The binder covers a mixed surface on a DUF2288 domain-containing protein from a Cellvibrionales bacterium: helices bearing charged and aromatic side chains, next to largely hydrophobic strands. It is an antibody Fv, numbered sequentially along each chain rather than by an antibody scheme. All structures and outcomes here come from computed predictions, not experiments.

Target sequence: MNDNMLDNIYEQTSKIAWRELARFFAGGKVLLVDNSLNLVEVAAAVSSDSTKVVSQWVGANQLAAVSDEQALDWHQKDEHLWAVVTAPWVLVQLIKKQ

Starting binder: VH: QVQLQESGPGLVKPSETLSLTCTVSGGSISTPFINWGWIRQPPGKGLEWIGSIDYGLPPDYNPSLKSRVTISVDTSKNQFSLKMNSMTAADTAVYYCARTPSSSDSDSDYYYYDAYAYWGQGTLVTVSS VL: QSALTQPPSVSGAPGQRVAISCTGSSANIGAGNDVHWYQQLPRTAPKLLIYGNSNRPSGVPDRFSGSQSGTSASLVITGLQPEDEADYFCQSLDSSLNAWVFGTGTKVTVL

Modelled complex:
């Protein structure tokens, strides 16, 4: 994993309202990254096809699909998230509160 | 300022393949979370979404057209394209390319939205022998 | 394939109020997906008029307003003016089809 990859992923990471991610959710393309993880590093691992570490995160529920119940809650609250595209996924992470 | 321009043939014979290209200026096709769409409108009728692509993700297609449509991106030319096989007279329409807004657009305090804010002028495609 | 249903036409005199309905289903508007509205003047491309149910882009007059409730949405034009004579289309995401769907379109005529 090199600095150019991490910088590119960082530059492509955006703050987006959940309601604007509806098309990706409908297509089953959205994965939620737990706040214990660094979103850019997770995206880099997914981009690099780092199967072992990604499997560990999935097994620990640190990387998981968004449920219909979560999606409805986020829509009702007008939730905003960090989001980044790493083919074929859109990875999202809740914005930490102070 | 972002501009979109459709190009391609105005006349296509039945059973042949339509190829259209949308050339983008004033912005990059590679910008994340921008949706690049193809929409058509038969003369005197309504709008039909054909399909779209977000850079870095597989395209999405209208299920009624999916078997004969391909959308692709050429980043070196800052273009995205539509191919539609097996054209019939029912495919005669004005074809538009369009894109959604982004937070970097200069006249907005908006975040990303899933509405088509920028449209090309449209190009009429007639399917006739 | 499902479309969002709109009345084919509505009309009003200058200064009057007109409303355009957009009726969807549980798979699109009723799934919580936003509704967008487009104005299409004769021989021109559509123009985004309302996005995210009720927001106006810069340059759209405040006599245009949108709302959404249940499986339906509404576009209201107050103080109708001759330049408002156009076709109007609603749009939403259909979550079951994973597809954008447009409304059937409404012609607004200014008398």
């Amino acid at each position: 994993m090199n600095d150019n990859m991490l910088d590119n992923i960082y530059e492509q990471t955006s703050k987006i309202a959940w309601r604007e991610l509806a098309r990706f959710f409908a297509g089953g393309k959205v994965l939620l990254v737990d706040n214990s993880l660094n979103l850019v590093e997770v995206a880099a691992a997914v981009s690099s096809d780092s199967t072992k570490v990604v499997s560990q995160w999935v097994g620990a529920n640190q990387l998981a699909a968004v449920s219909d119940e979560q999606a409805l809650d986020w829509h009702q609250k007008d939730e905003h998230l960090w989001a980044v595209v790493t083919a074929p996924w859109v990875l999202v992470q809740l914005i930490k509160k102070q | 300022q972002v501009q979109l321009q459709e190009s391609g043939p105005g006349l296509v014979k039945p059973s042949e393949t339509l190829s259209l290209t949308c050339t983008v200026s004033g912005g990059s096709i590679s910008t994340p979370f921008i949706n690049w769409g193809w929409i058509r409108q038969p003369p005197g009728k309504g709008l039909e979404w054909i399909g779209s692509i977000d850079y870095g993700l597989p395209p999405d297609y209208n299920p009624s057209l999916k078997s004969r449509v391909t959308i692709s991106v050429d980043t070196s030319k800052n273009q995205f394209s539509l191919k539609m096989n097996s054209m019939t007279a029912a495919d005669t329409a004005v074809y538009y390319c369009a894109r959604t807004p982004s937070s970097s657009d200069s006249d907005s305090d908006y975040y990303y939205y899933d509405a088509y804010a920028y449209w090309g002028q449209g190009t009429l495609v007639t399917v006739s022998s | 394939q499902s479309a969002l249903t709109q009345p084919p036409s509505v009309s009003g005199a200058p200064g009057q109020r007109v409303a355009i309905s957009c009726t969807g289903s549980s798979a699109n508007i009723g799934a919580g997906n936003d509704v967008h509205w487009y104005q299409q003047l004769p021989r021109t491309a559509p123009k985004l008029l309302i996005y995210g149910n009720s927001n106006r882009p810069s340059g759209v007059p405040d006599r245009f307003s949108g709302s959404q409730s249940g499986t339906s949405a509404s576009l209201v034009i107050t103080g109708l003016q001759p330049e408002d004579e156009a076709d109007y289309f609603c749009q939403s995401l259909d979550s079951s089809l994973n597809a954008w769907v447009f409304g059937t379109g409404t012609k607004v005529t200014v008398l």

In the starting model, heavy-chain F33 lies against the target's strands, heavy-chain D54 pairs with target R23, and light-chain D34 pairs with target R19. Each step mutates the current lead, the best design so far, and is compared with it.

The first step, light-chain G32F in CDR-L1, is favored by the calculation. Glycine offers only a backbone hydrogen bond to target H75, whereas phenylalanine nestles against target F25, D68, A71 and L72. Covering this mostly nonpolar patch probably outweighs losing that bond and the contact between heavy-chain Y112 and target I16. This design becomes the current lead.

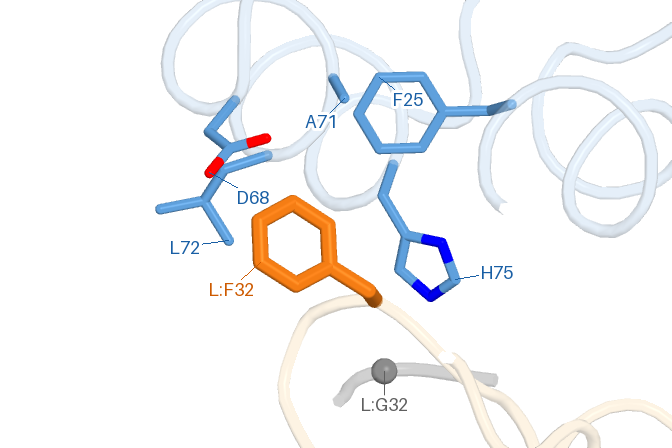
Light-chain G32F beside target F25, D68, A71, L72 and H75, with the old side chain gray, the new one orange and target residues blue. The close-ups each come from a single predicted structure, whose polar contacts are dashed; the description keeps to bonds found in a majority of the models.

Heavy-chain P101G+Y111R, both in CDR-H3, is favored and carried forward. The contacts explain little: position 111 only grazes target E20 before and after, and G101 brushes E20 where proline had no stable contact. A more flexible loop or a positive charge near the glutamate might help, but their effects cannot be separated.

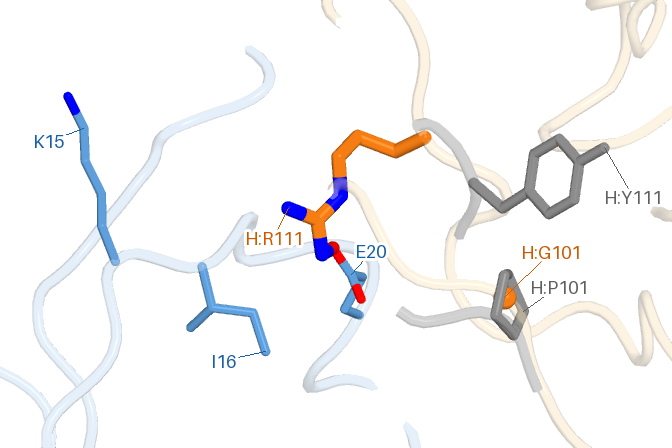
Heavy-chain P101G+Y111R near target K15, I16 and E20.

With heavy-chain G56L + light-chain L93V, the calculation disfavors the change. In CDR-H2, leucine skims target V85 and A87 much as glycine does, adding only a faint touch on Q12. In CDR-L3, the shorter valine loses leucine's contact with target A22, and elsewhere heavy-chain Y113 loses a hydrogen bond to target D78. New backbone hydrogen bonds apparently do not compensate.

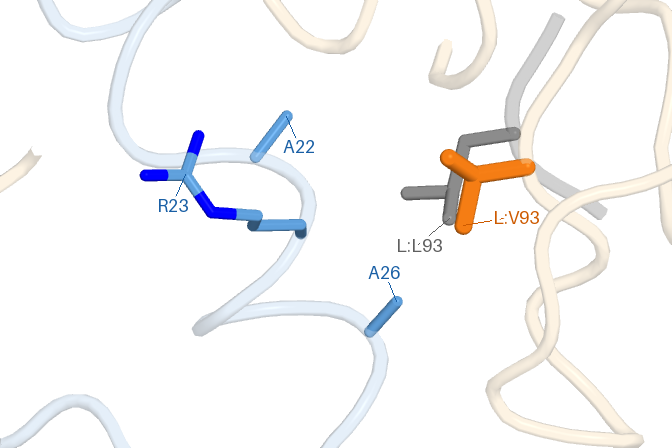
Light-chain L93V near target A22, R23 and A26.

Light-chain F32G, a reversion, is disfavored. The backbone bond to target H75 returns, but the patch around target F25 and L72 loses its ring. This supports the reading that nonpolar contact is worth more here than that bond.

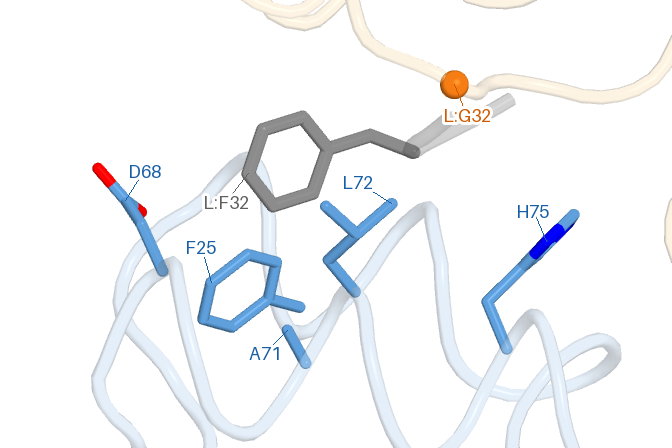
Light-chain F32G with target F25, D68, A71, L72 and H75.

Light-chain F32G+D34S is strongly disfavored. Beyond the loss of the ring, serine in CDR-L1 keeps neither the aspartate's salt bridge to target R19 nor its hydrogen bond to target H75. Heavy-chain Y113 also lets go of target R19 and D78. Since F32G alone costs less, the extra penalty points to D34S, plausibly because serine is too short and lacks the charge to hold the arginine.

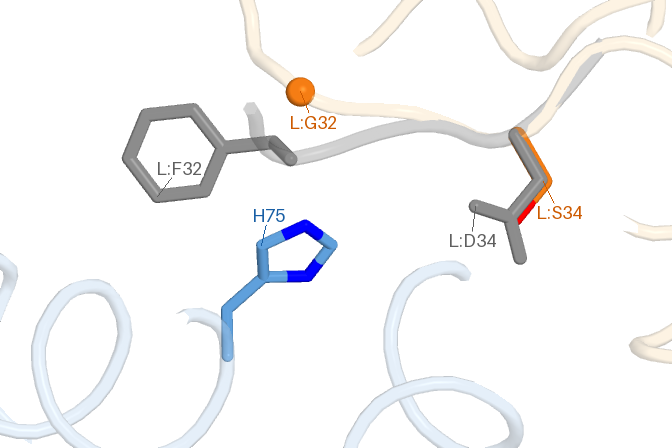
Light-chain F32G+D34S near target H75, with the old binder laid onto the new pose.

For heavy-chain N35F + light-chain L93F, the calculation is strongly unfavorable. In the current lead, N35 of CDR-H1 rests against target R23 and L93 against target A22. Two rings may crowd this stretch of helix, but the variant cannot be placed reliably, so its contacts are unknown.

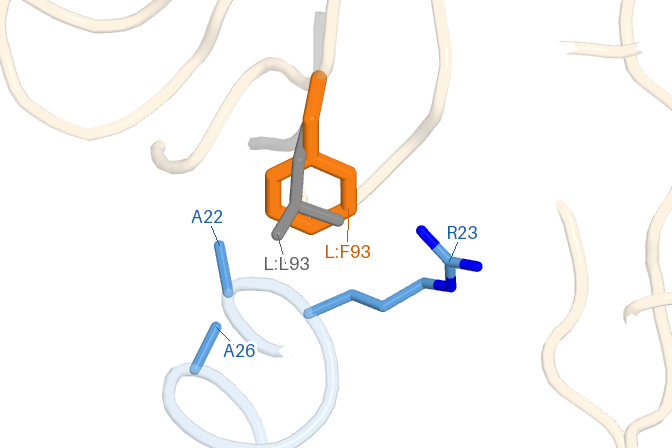
Light-chain L93F with target A22, R23 and A26.

Heavy-chain F33W+L57F is neither favored nor disfavored. In CDR-H1, tryptophan keeps most of phenylalanine's hydrophobic neighbors, including target I16, L21, F24 and V85, while losing S14 and gaining a backbone bond to R23. In CDR-H2, F57 extends leucine's reach to target K29, W89 and V90, but heavy-chain D60 loses its salt bridge to K29. Larger rings seem to fit without net benefit, and the current lead stays.

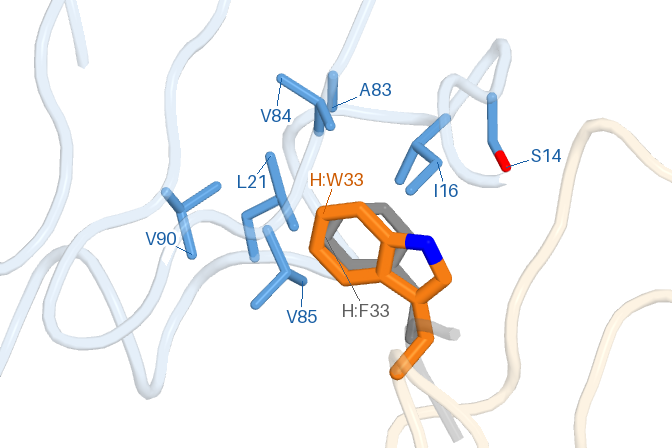
Heavy-chain F33W among target S14, I16, L21, A83, V84, V85 and V90.

Heavy-chain F33Y + light-chain D34S is heavily disfavored, and the model finds no dependable arrangement of the complex. The pair puts a hydroxyl on the ring that sat among hydrophobic residues and removes the charge that met target R19. D34S has already proved costly in the calculation, so this says little about tyrosine itself.

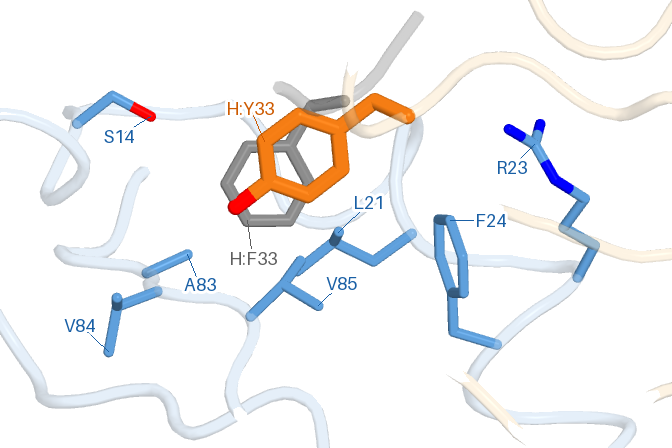
Heavy-chain F33Y with target S14, L21, R23, F24 and A83 to V85.

The calculation disfavors heavy-chain N35Y+G56R. Tyrosine adds target F24 to asparagine's contact with R23, and arginine leans on target V85. However, heavy-chain F33 loses F24, and the salt bridge to target R23 passes from heavy-chain D54 to D60. The added bulk seems to displace existing interactions, though either mutation could be responsible.

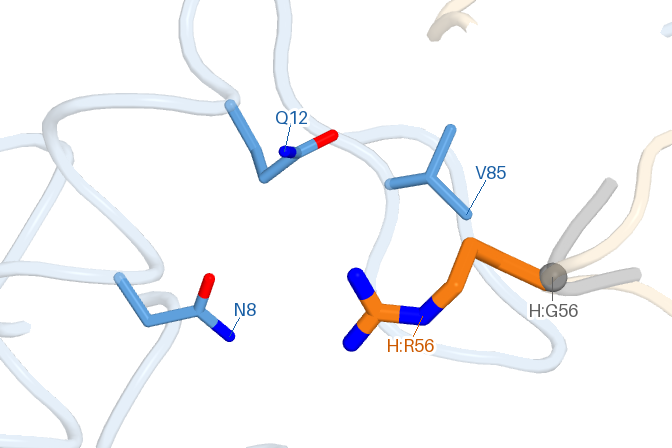
Heavy-chain G56R near target N8, Q12 and V85.

Heavy-chain D54E + light-chain D34W is disfavored by a wide margin. Both aspartates form salt bridges in the current lead, D54 from CDR-H2 to target R23 and D34 to target R19. Glutamate keeps the charge at a longer reach, while tryptophan replaces it with bulk. No trustworthy pose emerges to show which matters more.

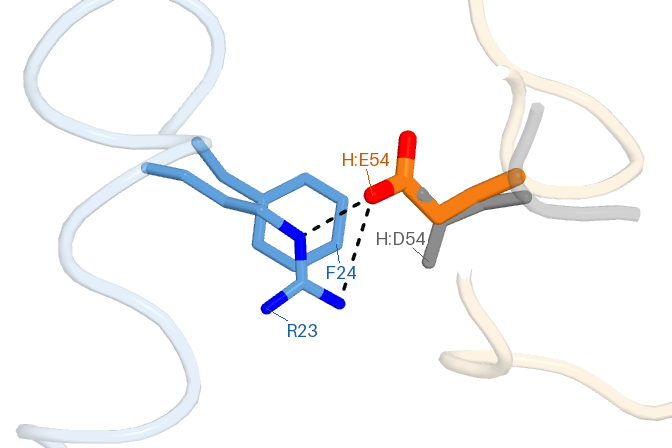
Heavy-chain D54E with target R23 and F24.

Heavy-chain F33Y+G101Y is also strongly disfavored. Y33 hydrogen-bonds to the backbone of target A83 and V84 but loses the ring's contact with target S14, F24 and V90. Y101 finds no lasting partner, and light-chain F32 slips off target F25 and D68. The hydroxyl may pull the ring out of its seat, or the larger residue may distort CDR-H3.

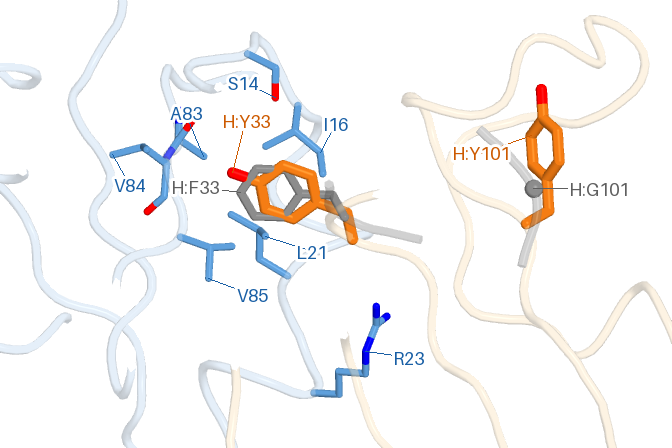
Heavy-chain F33Y+G101Y with target S14, I16, L21, R23 and A83 to V85.

The calculation weighs heavily against heavy-chain F33H+G56Y. Histidine hydrogen-bonds to target S14, but of phenylalanine's hydrophobic contacts it retains just I16 and A83. Y56 only glances off target Q12, V85 and A87. The smaller, more polar ring at 33 is the likelier cause, although it is not tested alone.

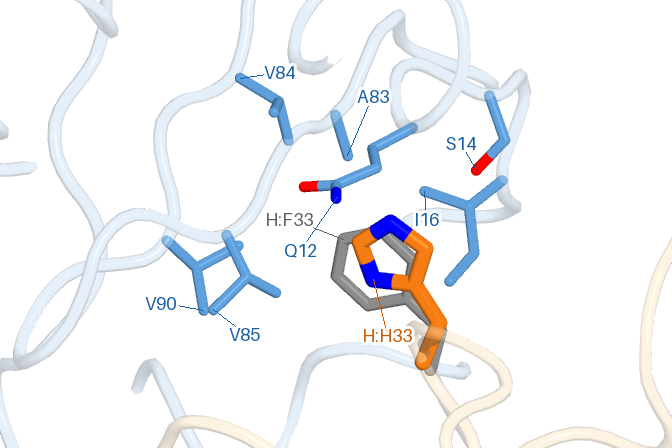
Heavy-chain F33H with target Q12, S14, I16, A83 to V85 and V90.

Heavy-chain D60E, in CDR-H2, leaves the calculation essentially indifferent and is not kept. The salt bridge to target K29 disappears, while heavy-chain F33 gains a backbone bond to target R23. The K29 pairing therefore looks dispensable, unlike the one with R19.

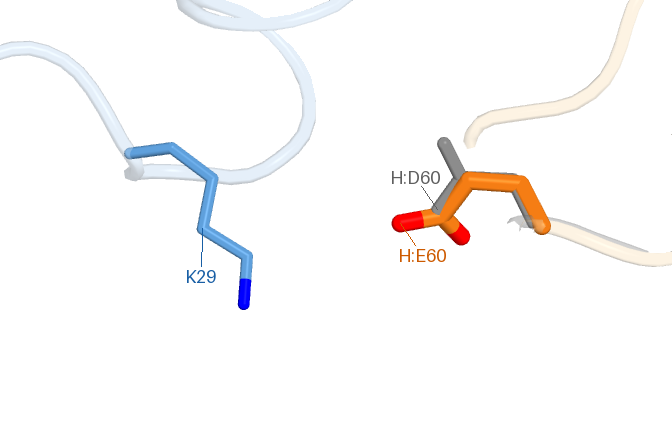
Heavy-chain D60E near target K29.

Heavy-chain D114G + light-chain W100F is favored and becomes the current lead. In CDR-H3, the aspartate only brushes target R19, A22 and R23. With glycine there, heavy-chain Y112, Y113 and G114 all form backbone hydrogen bonds with target E20, and Y113 settles against target D78. In CDR-L3, phenylalanine preserves tryptophan's contact with target R23. Removing bulk and a negative charge near E20 may let the loop approach, though W100F could contribute too.

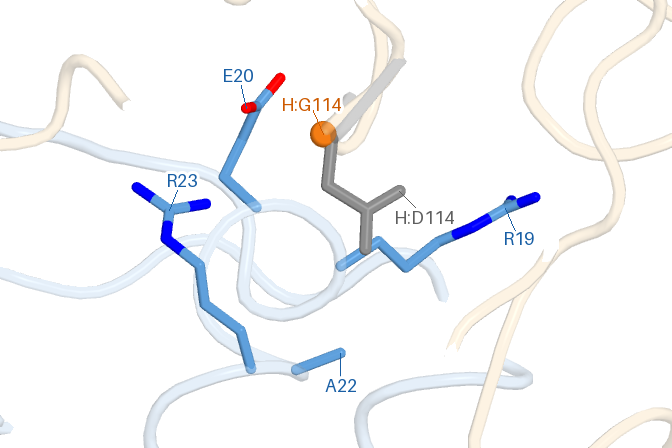
Heavy-chain D114G with target R19, E20, A22 and R23.

Light-chain N53Y+N98Y comes out about even, so the current lead stands. Position 53, in CDR-L2, remains at the fringe of target R19. In CDR-L3, Y98 turns asparagine's faint contacts into a hydrogen bond to the target R23 backbone and firmer contact with A26 and G27. Heavy-chain Y112 loses its bond to target E20, perhaps canceling the gain.

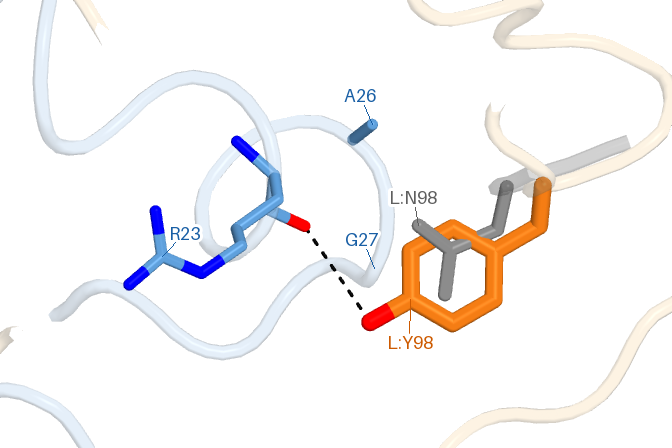
Light-chain N98Y beside target R23, A26 and G27.

Heavy-chain G114H is strongly disfavored by the calculation. Histidine makes its own hydrogen bonds to the backbone of target R19 and E20 and presses against E20 and R23. Yet heavy-chain Y112 and Y113 lose their backbone bonds to E20, and light-chain L93 loses target A26. This lone mutation suggests that 114 needs to be small, since a side chain can gain contacts while pushing its neighbors away.

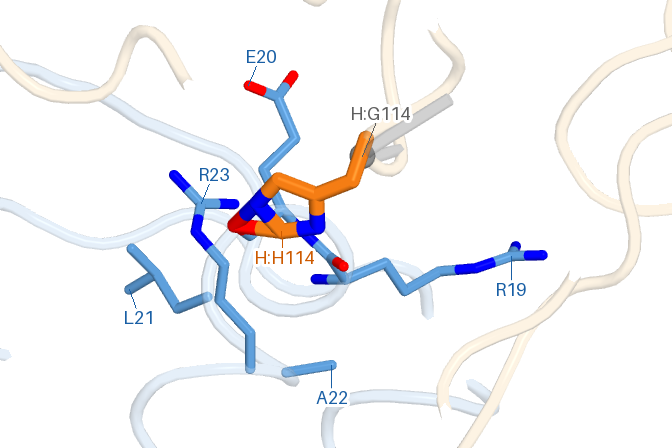
Heavy-chain G114H against target R19 to R23.

Heavy-chain F33E+G56Y is sharply disfavored, with no credible pose. Glutamate would put a charge where phenylalanine lay among target I16, L21, F24 and V85, and burying an unpaired charge is generally costly. G56Y may share the blame, as it also accompanied F33H.

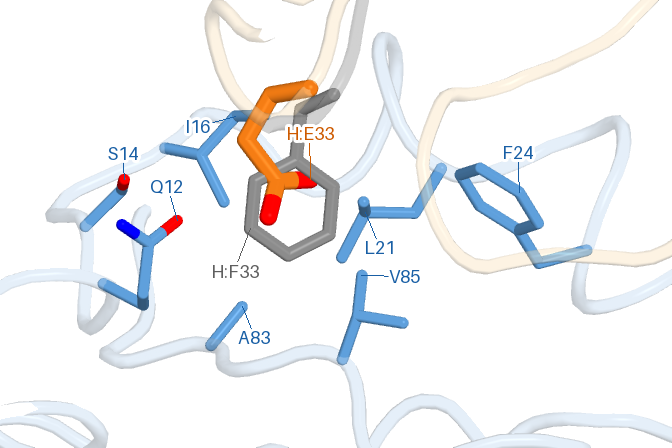
Heavy-chain F33E, laid onto the earlier design's pose, with target Q12, S14, I16, L21, F24, A83 and V85.

The best design overall carries heavy-chain P101G+Y111R+D114G and light-chain G32F+W100F. It is strongly favored over the start, and its interface is predicted with confidence. In this model, heavy-chain R111 lies against target I16 and E20.

Final binder: VH: QVQLQESGPGLVKPSETLSLTCTVSGGSISTPFINWGWIRQPPGKGLEWIGSIDYGLPPDYNPSLKSRVTISVDTSKNQFSLKMNSMTAADTAVYYCARTGSSSDSDSDYRYYGAYAYWGQGTLVTVSS VL: QSALTQPPSVSGAPGQRVAISCTGSSANIGAFNDVHWYQQLPRTAPKLLIYGNSNRPSGVPDRFSGSQSGTSASLVITGLQPEDEADYFCQSLDSSLNAFVFGTGTKVTVL

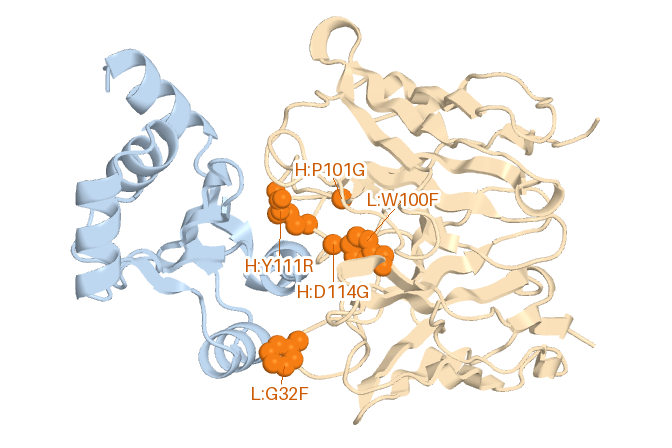
The final complex, with the target pale blue, the binder pale orange and side chains that differ from the start as orange spheres.

The predictions favor a binder that covers both nonpolar patches with rings: heavy-chain F33 against target I16, L21, F24 and the strand around V85, and light-chain F32 against target F25, A71 and L72. Tryptophan appears tolerable at heavy-chain 33, at least alongside L57F. They also favor keeping aspartate at light-chain 34 for target R19 and, less certainly, at heavy-chain 54 for target R23. Glycine at heavy-chain 114 appears to let the CDR-H3 backbone meet target E20, and leucine at light-chain 93 suits the helix around target A22.

The clearest things to avoid are bulk at heavy-chain 114 and loss of the light-chain F32 ring or D34 charge. Tyrosine, histidine or glutamate at heavy-chain 33, and larger residues at heavy-chain 35 or 56, also look unfavorable, although each was tried only alongside another mutation.